Side-chain replacements in a minibinder against a streptococcal DUF5067 domain

An exposed β-strand poses a particular chemical problem: a partner must satisfy its backbone hydrogen bonds while accommodating the polar and hydrophobic side chains that flank them. Such a strand lay in the site examined here, on a DUF5067 domain-containing protein from Streptococcus, and the partner was a 65-residue minibinder. All structures and binding effects were computed by structure prediction, so they are plausible estimates rather than measurements.

Target sequence: MTFKSKDGTYILEHASADFGYDKVKEVSDYQSNWTKEDYDKLTVGTQADLLKGTRLSDVVSNHSEASFSTHELTQTDEGDLTQKVSLSFYDYSPGSGKLKTVHLTFDYDKRENEYFLTDKSDE

Starting binder sequence: MLTIRVEKADGRLRFEPPAPNAIIEPRVEPDDEYITRYVRVRGQLWRVTVPKRGLVNEAIIELLQ

Structure prediction before any mutation:
């Protein structure tokens, strides 16, 4: 969460603008299907070796819906662009072998035109 | 530093203003697979296009001017 700052930086006020939106597809109450096995196969990259991380495209091929997702683009004062995607998956009635929550954060690499995993956590 | 953030949760799309003086234009007709918003900030015009279904990873944030 970005906190409001006035110290010579951009002031980000969270005036939530809920512009209305057609309801999410009623076909399913979305429910995560993550297993511990699938979670443990995820590889976390670092800024020094981002390509080590699992590709977002590989994750979404089997997990195409999430309970919460964000896309963030940041432009530095020098004009450089960075992008981040965060996904949260909840299983409201987890069965045996299933995780209750999975949280993933991906950083964009413009050379590969792809997002790579930089953080994972579960409960 | 300028940050444009889009979040999707609970059937809703939320845009956070990147600056106090940013202008987010009113919603236009939405009968498409996408929701589009224009953000004016720091003399720049950005177009944010977000799919109505699925994840925001297919969102497109473009500098137009």
């Amino acid at each position: 969460m970005t906190f409001k700052s006035k110290d010579g930086t951009y002031i980000l006020e969270h005036a939530s603008a809920d512009f209305g939106y057609d309801k999410v597809k009623e076909v399913s109450d979305y429910q995560s299907n993550w297993t511990k096995e699938d979670y443990d196969k995820l590889t976390v990259g670092t800024q020094a070796d981002l390509l080590k991380g699992t590709r977002l495209s590989d994750v979404v091929s089997n997990h195409s819906e999430a309970s919460f997702s964000t896309h963030e683009l940041t432009q530095t004062d020098e004009g450089d662009l960075t992008q981040k995607v965060s996904l949260s998956f909840y299983d409201y009635s987890p069965g045996s072998g299933k995780l209750k929550t999975v949280h993933l954060t991906f950083d964009y690499d413009k050379r590969e035109n792809e997002y790579f995993l930089t953080d994972k956590s579960d409960e | 530093m300028l940050t444009i953030r889009v979040e999707k949760a609970d059937g809703r799309l939320r845009f956070e203003p990147p600056a106090p003086n940013a202008i987010i234009e009113p919603r236009v007709e939405p009968d498409d697979e996408y929701i589009t918003r224009y953000v004016r900030v720091r003399g720049q015009l950005w177009r944010v296009t977000v799919p109505k279904r699925g994840l925001v990873n297919e969102a497109i944030i473009e500098l137009l001017q």

In the starting model, the binder's first strand paired with the target through backbone hydrogen bonds from Leu2, Ile4, Val6 and Lys8 to target Gln75, Leu73, His71 and Ser69, respectively. Binder Trp46, Ile61 and the loop around Val56 lay against the same stretch. Each candidate was made from, and compared with, the best design so far, called the baseline. All replacements were in the binder.

The first candidate changed proline 17 to valine and proline 26 to valine, both in loops, and was predicted to bind far better. Neither proline had held a steady contact. The binder shifted, and Val17 formed a backbone hydrogen bond with target Ala15, while Val26 made no lasting contact. Valine supplies the backbone NH that proline lacks, which may have helped, although neither replacement was tested alone. This became the baseline.

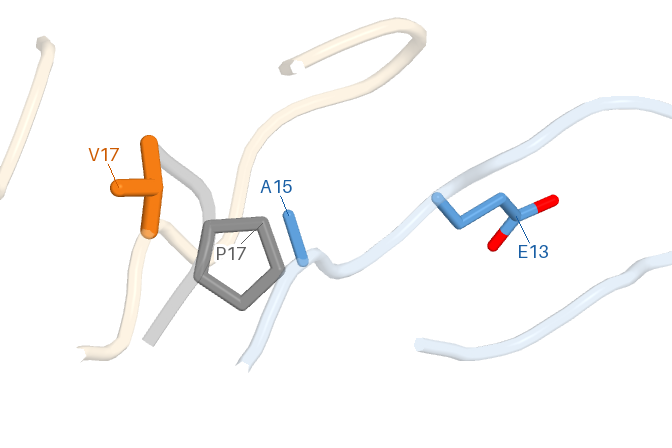
Proline 17 to valine near target Glu13 and Ala15, with the old side chain gray, the new one orange and target residues blue. Only one of the repeated predictions is pictured each time, with dashes for its possible hydrogen bonds; a bond that most other predictions lack is treated as absent in the text.

Changing valine 6 to phenylalanine, phenylalanine 15 to tyrosine and asparagine 57 to aspartate was strongly disfavored by the calculation, and no reliable complex emerged. In the baseline, Val6 had paired with target His71, Phe15 had bonded to the backbone of target Ala17 and rested on target Phe19, and Asn57 had touched target Leu56 and Val85. Crowding in the paired strand or a charge beside hydrophobic residues could have been responsible.

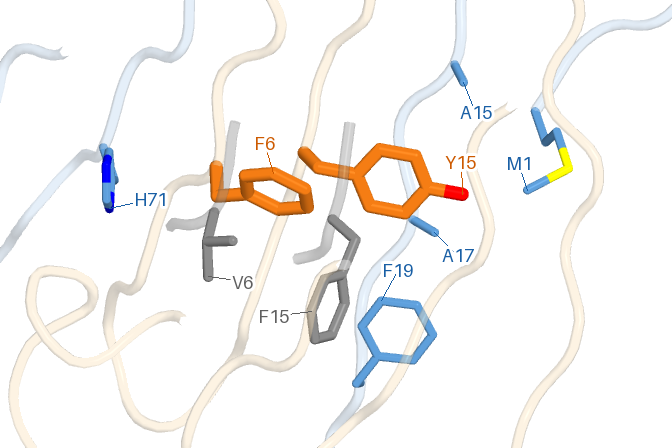
Phenylalanine 15 to tyrosine and valine 6 to phenylalanine, with target Ala15, Ala17, Phe19 and His71.

Replacement of aspartate 10 to glycine, in the turn after the first strand, was predicted to boost binding. The aspartate had only grazed target Val24, Lys25, Tyr30 and Ser67. Gly10 made a hydrogen bond from its backbone to target Tyr21, binder Gly11 paired with target Lys25, and binder Arg12 gained a salt bridge to target Asp18. Glycine tolerates unusual backbone angles and probably let the turn settle closer. It was carried into the baseline.

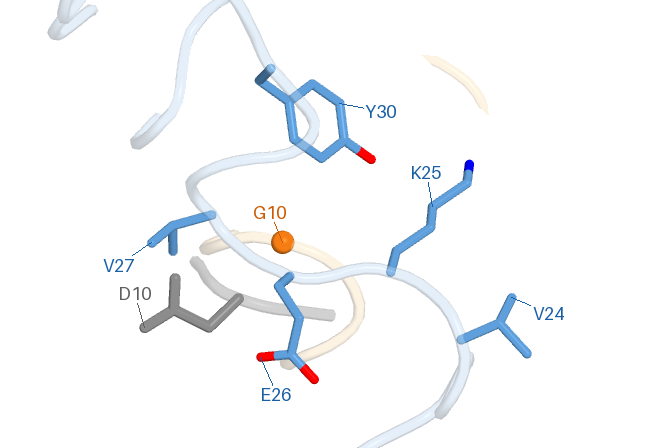
Aspartate 10 to glycine, with target Val24, Lys25, Glu26, Val27 and Tyr30.

A candidate with alanine 22 to tryptophan ranked lower. This loop alanine had been in marginal contact with target Ala15, and the much larger indole found no stable partner. The binder moved, and its Gly10 and Gly11 lost hydrogen bonds to target Tyr21 and Asp22, suggesting that the bulk disturbed the fit without adding useful surface.

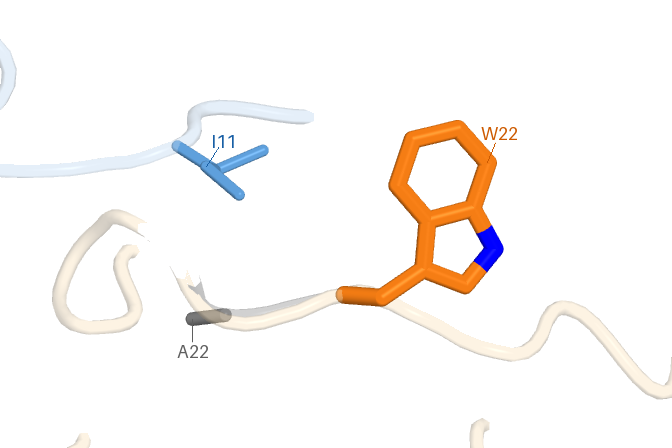
Alanine 22 to tryptophan near target Ile11, with the old binder overlaid on the new pose.

Changing alanine 9 to glutamine, at the end of the first strand, left predicted binding essentially unchanged. Both side chains lay against target Phe68, so the position apparently had room for a longer, polar group but gained nothing from it. The baseline kept its alanine.

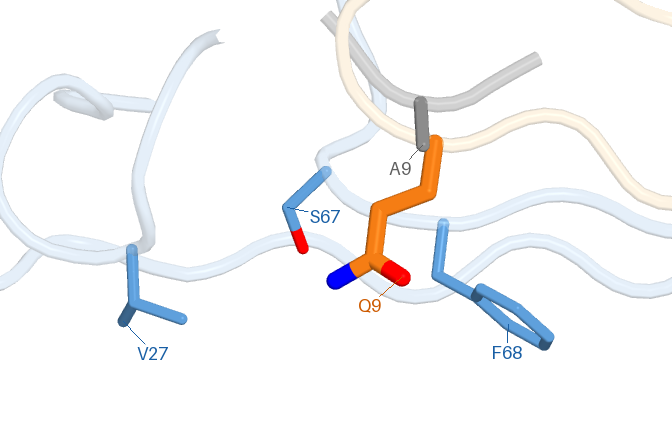
Alanine 9 to glutamine, with target Val27, Ser67 and Phe68.

With tryptophan 46 to leucine and valine 56 to arginine, the binder was far less likely to bind, by the model, and could not be placed with confidence. Trp46, on the fifth strand, had covered target Leu73 and Gln75. Val56 had nestled against target Ser69, Thr70 and His71 while its backbone donated or accepted hydrogen bonds there. Shrinking the aromatic surface or forcing a long, charged chain into that close fit could each have been costly.

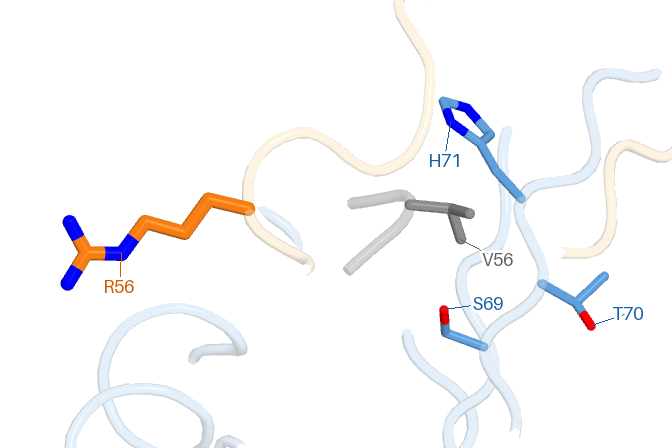
Valine 56 to arginine, overlaid on the baseline pose, with target Ser69, Thr70 and His71.

The combination of methionine 1 to tyrosine, leucine 13 to phenylalanine and lysine 52 to histidine ranked much lower. Tyr1 kept the methionine's contacts and also reached target Thr76, and His52 touched target Tyr21 as the lysine had. In the second strand, Phe13 stayed paired with target Phe19 but lost the leucine's contact with target Tyr21. The ring may have fitted poorly there, but these modest changes did not fully explain so large a drop.

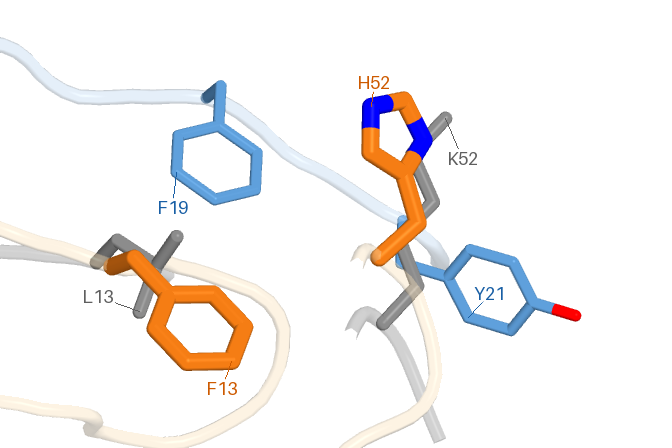
Leucine 13 to phenylalanine and lysine 52 to histidine, with target Phe19 and Tyr21.

Changing phenylalanine 15 to leucine on its own was neither favored nor disfavored by the calculation. The second-strand contacts with target Ala17 and Phe19 disappeared, and Leu15 merely brushed target Ala15. Binder Arg12 meanwhile gained contact with target Val24 and a salt bridge to target Glu26. The aromatic contact thus seemed dispensable, or was offset by this rearrangement. The replacement was not retained.

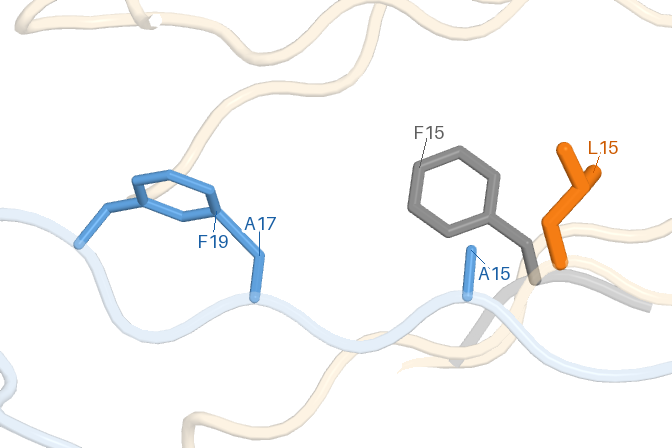
Phenylalanine 15 to leucine, with target Ala15, Ala17 and Phe19.

Together, methionine 1 to glutamine, leucine 13 to arginine and asparagine 21 to valine were predicted to diminish binding sharply, leaving no dependable pose. Met1 had lain against target Thr74, Leu13 against target Phe19 and Tyr21, and Asn21 had bonded to the backbone of target Leu12. Exchanging leucine for a charged residue beside aromatic rings was one plausible cause, though it was not isolated.

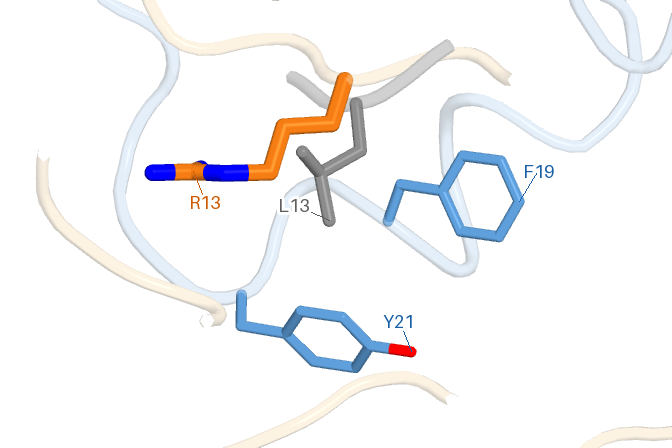
Leucine 13 to arginine, with target Phe19 and Tyr21.

A candidate carrying leucine 2 to lysine and arginine 5 to leucine, both in the first strand, was predicted to bind far worse, and its position on the target was unresolved. Leu2 had paired with target Gln75, while Arg5 had touched target Thr70 and formed a salt bridge with target Glu72. Leucine cannot make that ion pair, and the lysine may also have unsettled the start of the strand.

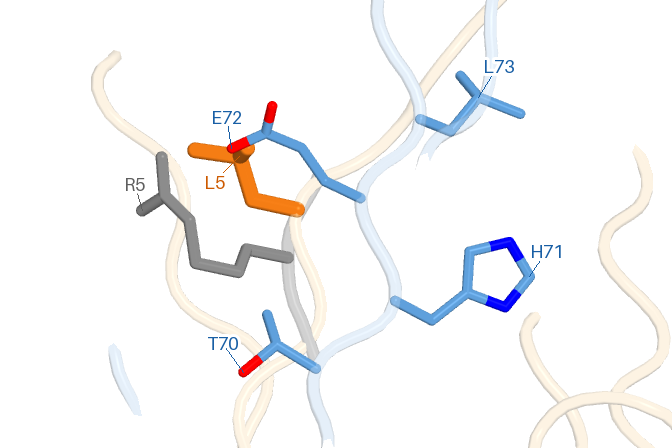
Arginine 5 to leucine, overlaid on the baseline pose, with target Thr70, His71, Glu72 and Leu73.

Changing alanine 19 to arginine made the design less likely to bind, by the model. The loop alanine had sat loosely near target Leu12, Glu13 and His14. Arg19 gained a backbone hydrogen bond with target Gly8, but the binder shifted and its turn lost bonds to target Tyr21 and Asp22. The new bond required no arginine side chain and apparently did not repay the displacement.

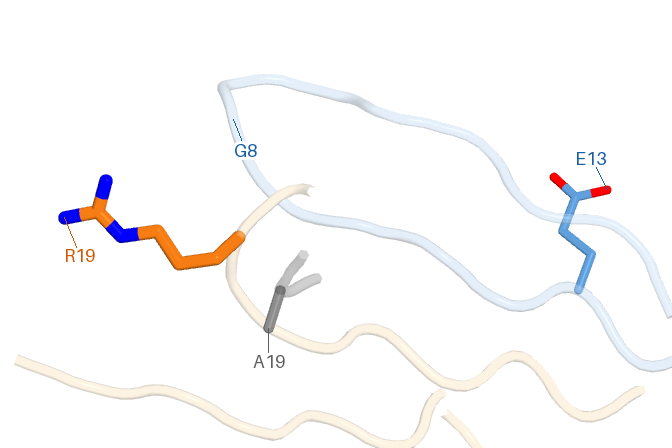
Alanine 19 to arginine, with target Gly8 and Glu13.

The calculation strongly disfavored threonine 3 to arginine, isoleucine 4 to phenylalanine and phenylalanine 15 to asparagine in combination. Arg3 added a salt bridge to target Glu72, which the threonine had only touched, and Phe4 preserved the backbone pairing with target Leu73. Asn15 gave up target Ala17 and Phe19, and the pose moved. Since Leu15 had shed those contacts harmlessly, the cause may have been the polarity of Asn15 or the bulkier first strand.

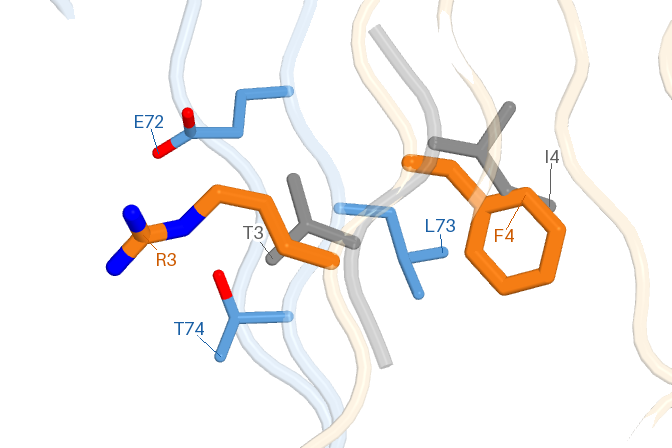
Threonine 3 to arginine and isoleucine 4 to phenylalanine, with target Glu72, Leu73 and Thr74.

Introducing arginine 12 to alanine, leucine 13 to phenylalanine and valine 17 to alanine was predicted to diminish binding greatly. Ala12 lost the salt bridge to target Asp18, Phe13 no longer paired with target Phe19, and Ala17 lacked the valine's bond to target Ala15. The binder shifted, leaving only glancing contacts at these positions. The second strand seemed to have lost its hold, although no single replacement could be blamed.

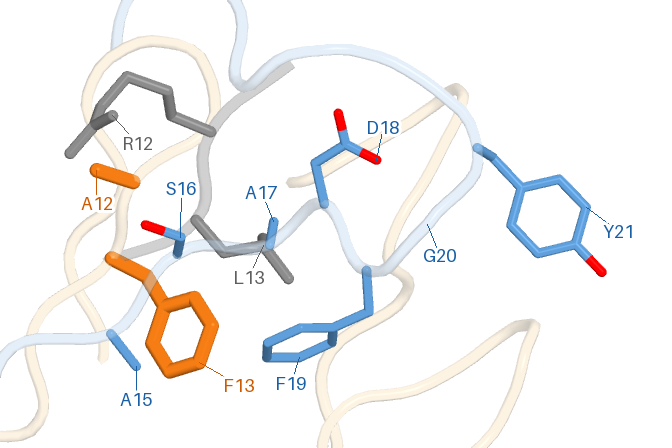
Leucine 13 to phenylalanine and arginine 12 to alanine, with target Ala15 through Tyr21.

With leucine 13 to valine, proline 20 to glutamate and leucine 55 to lysine, the candidate was predicted to bind worse. In a shifted pose, Val13 paired with target His14 instead of Phe19, and Glu20, like the proline, hardly met the target. Lys55 only skimmed target Ser64, whereas the leucine had lain against target Ala66, Ser69 and Leu87. Altered strand pairing or lost packing may have contributed.

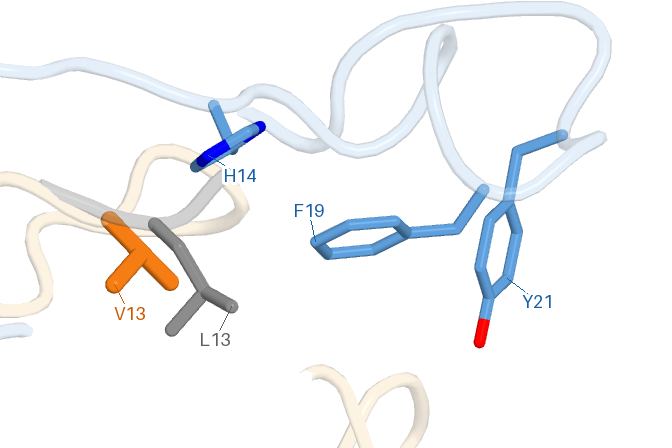
Leucine 13 to valine, with target His14, Phe19 and Tyr21.

The single replacement isoleucine 4 to valine ranked far lower. Backbone pairing with target Leu73 persisted, binder Thr3 gained a hydrogen bond to target Thr74, and binder Gly10 lost its bond to target Tyr21. These contacts did not account for the result. The missing carbon may have loosened packing that supported the first strand.

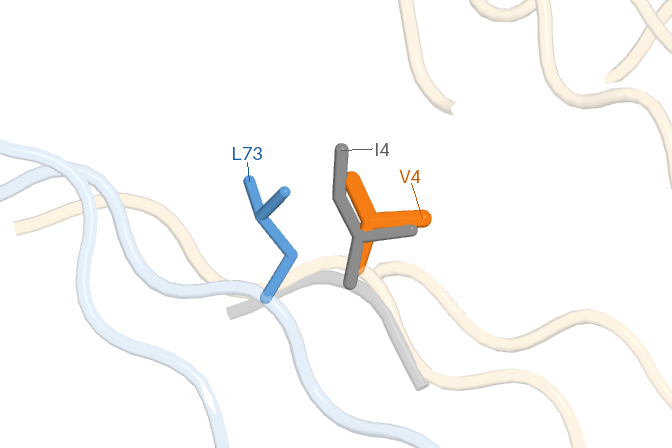
Isoleucine 4 to valine, with target Leu73.

A candidate with phenylalanine 15 to isoleucine, arginine 53 to asparagine and leucine 55 to arginine was predicted to bind better. Ile15 relinquished target Ala17 and Phe19, and position 53 made no steady contact before or after. Arg55 lay against target Val60 instead of Ala66, Ser69 and Leu87. Binder Thr3 bonded to target Thr74, and binder Arg12 formed a salt bridge with target Glu26. Both contacts had also appeared in poorer candidates, and the turn again lost its bonds to target Tyr21 and Asp22, so the source of the gain remained unclear. All three replacements were kept.

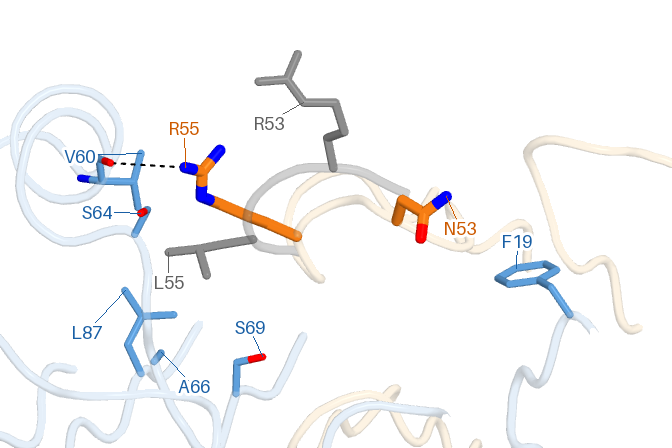
Leucine 55 to arginine and arginine 53 to asparagine, with target Phe19, Val60, Ser64, Ala66, Ser69 and Leu87.

This was the best design overall. It carried Gly10, Ile15, Val17, Val26, Asn53 and Arg55, had a confidently modelled interface, and was predicted to bind far better than the start.

Final binder sequence: MLTIRVEKAGGRLRIEVPAPNAIIEVRVEPDDEYITRYVRVRGQLWRVTVPKNGRVNEAIIELLQ

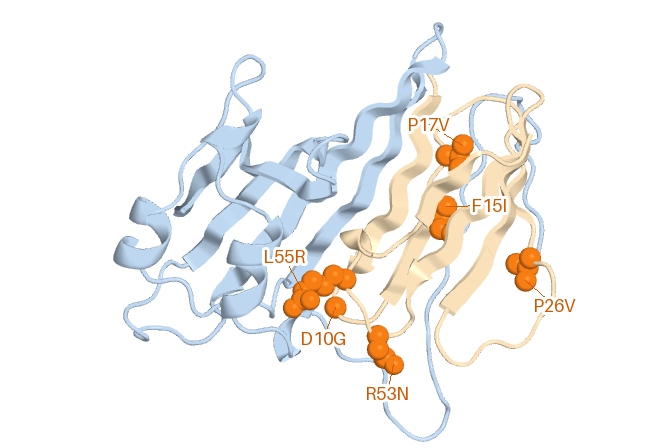
The final complex, with the target pale blue, the binder pale orange and side chains that differ from the start as orange spheres.

For this target, the predictions favored a binder strand paired through positions 2, 4, 6 and 8 with target Ser69 to Gln75, with isoleucine rather than valine at position 4. They favored glycine at position 10, whose turn finally bonded to target Ser67 and Lys25, and valines in place of prolines 17 and 26, taken as a pair. The best model also had Arg5 and Arg12 facing target Glu72 and Glu26, and hydrophobic Trp46, Val56 and Ile61 covering the target strand around His71 and Leu73. Those side chains and Leu13 appeared worth keeping, though none was varied alone. Position 9 accepted alanine or glutamine, and position 15 did not need an aromatic ring. The predictions argued against tryptophan at position 22, arginine at position 19, and combinations that put bulky rings into the first strand or removed its salt bridge.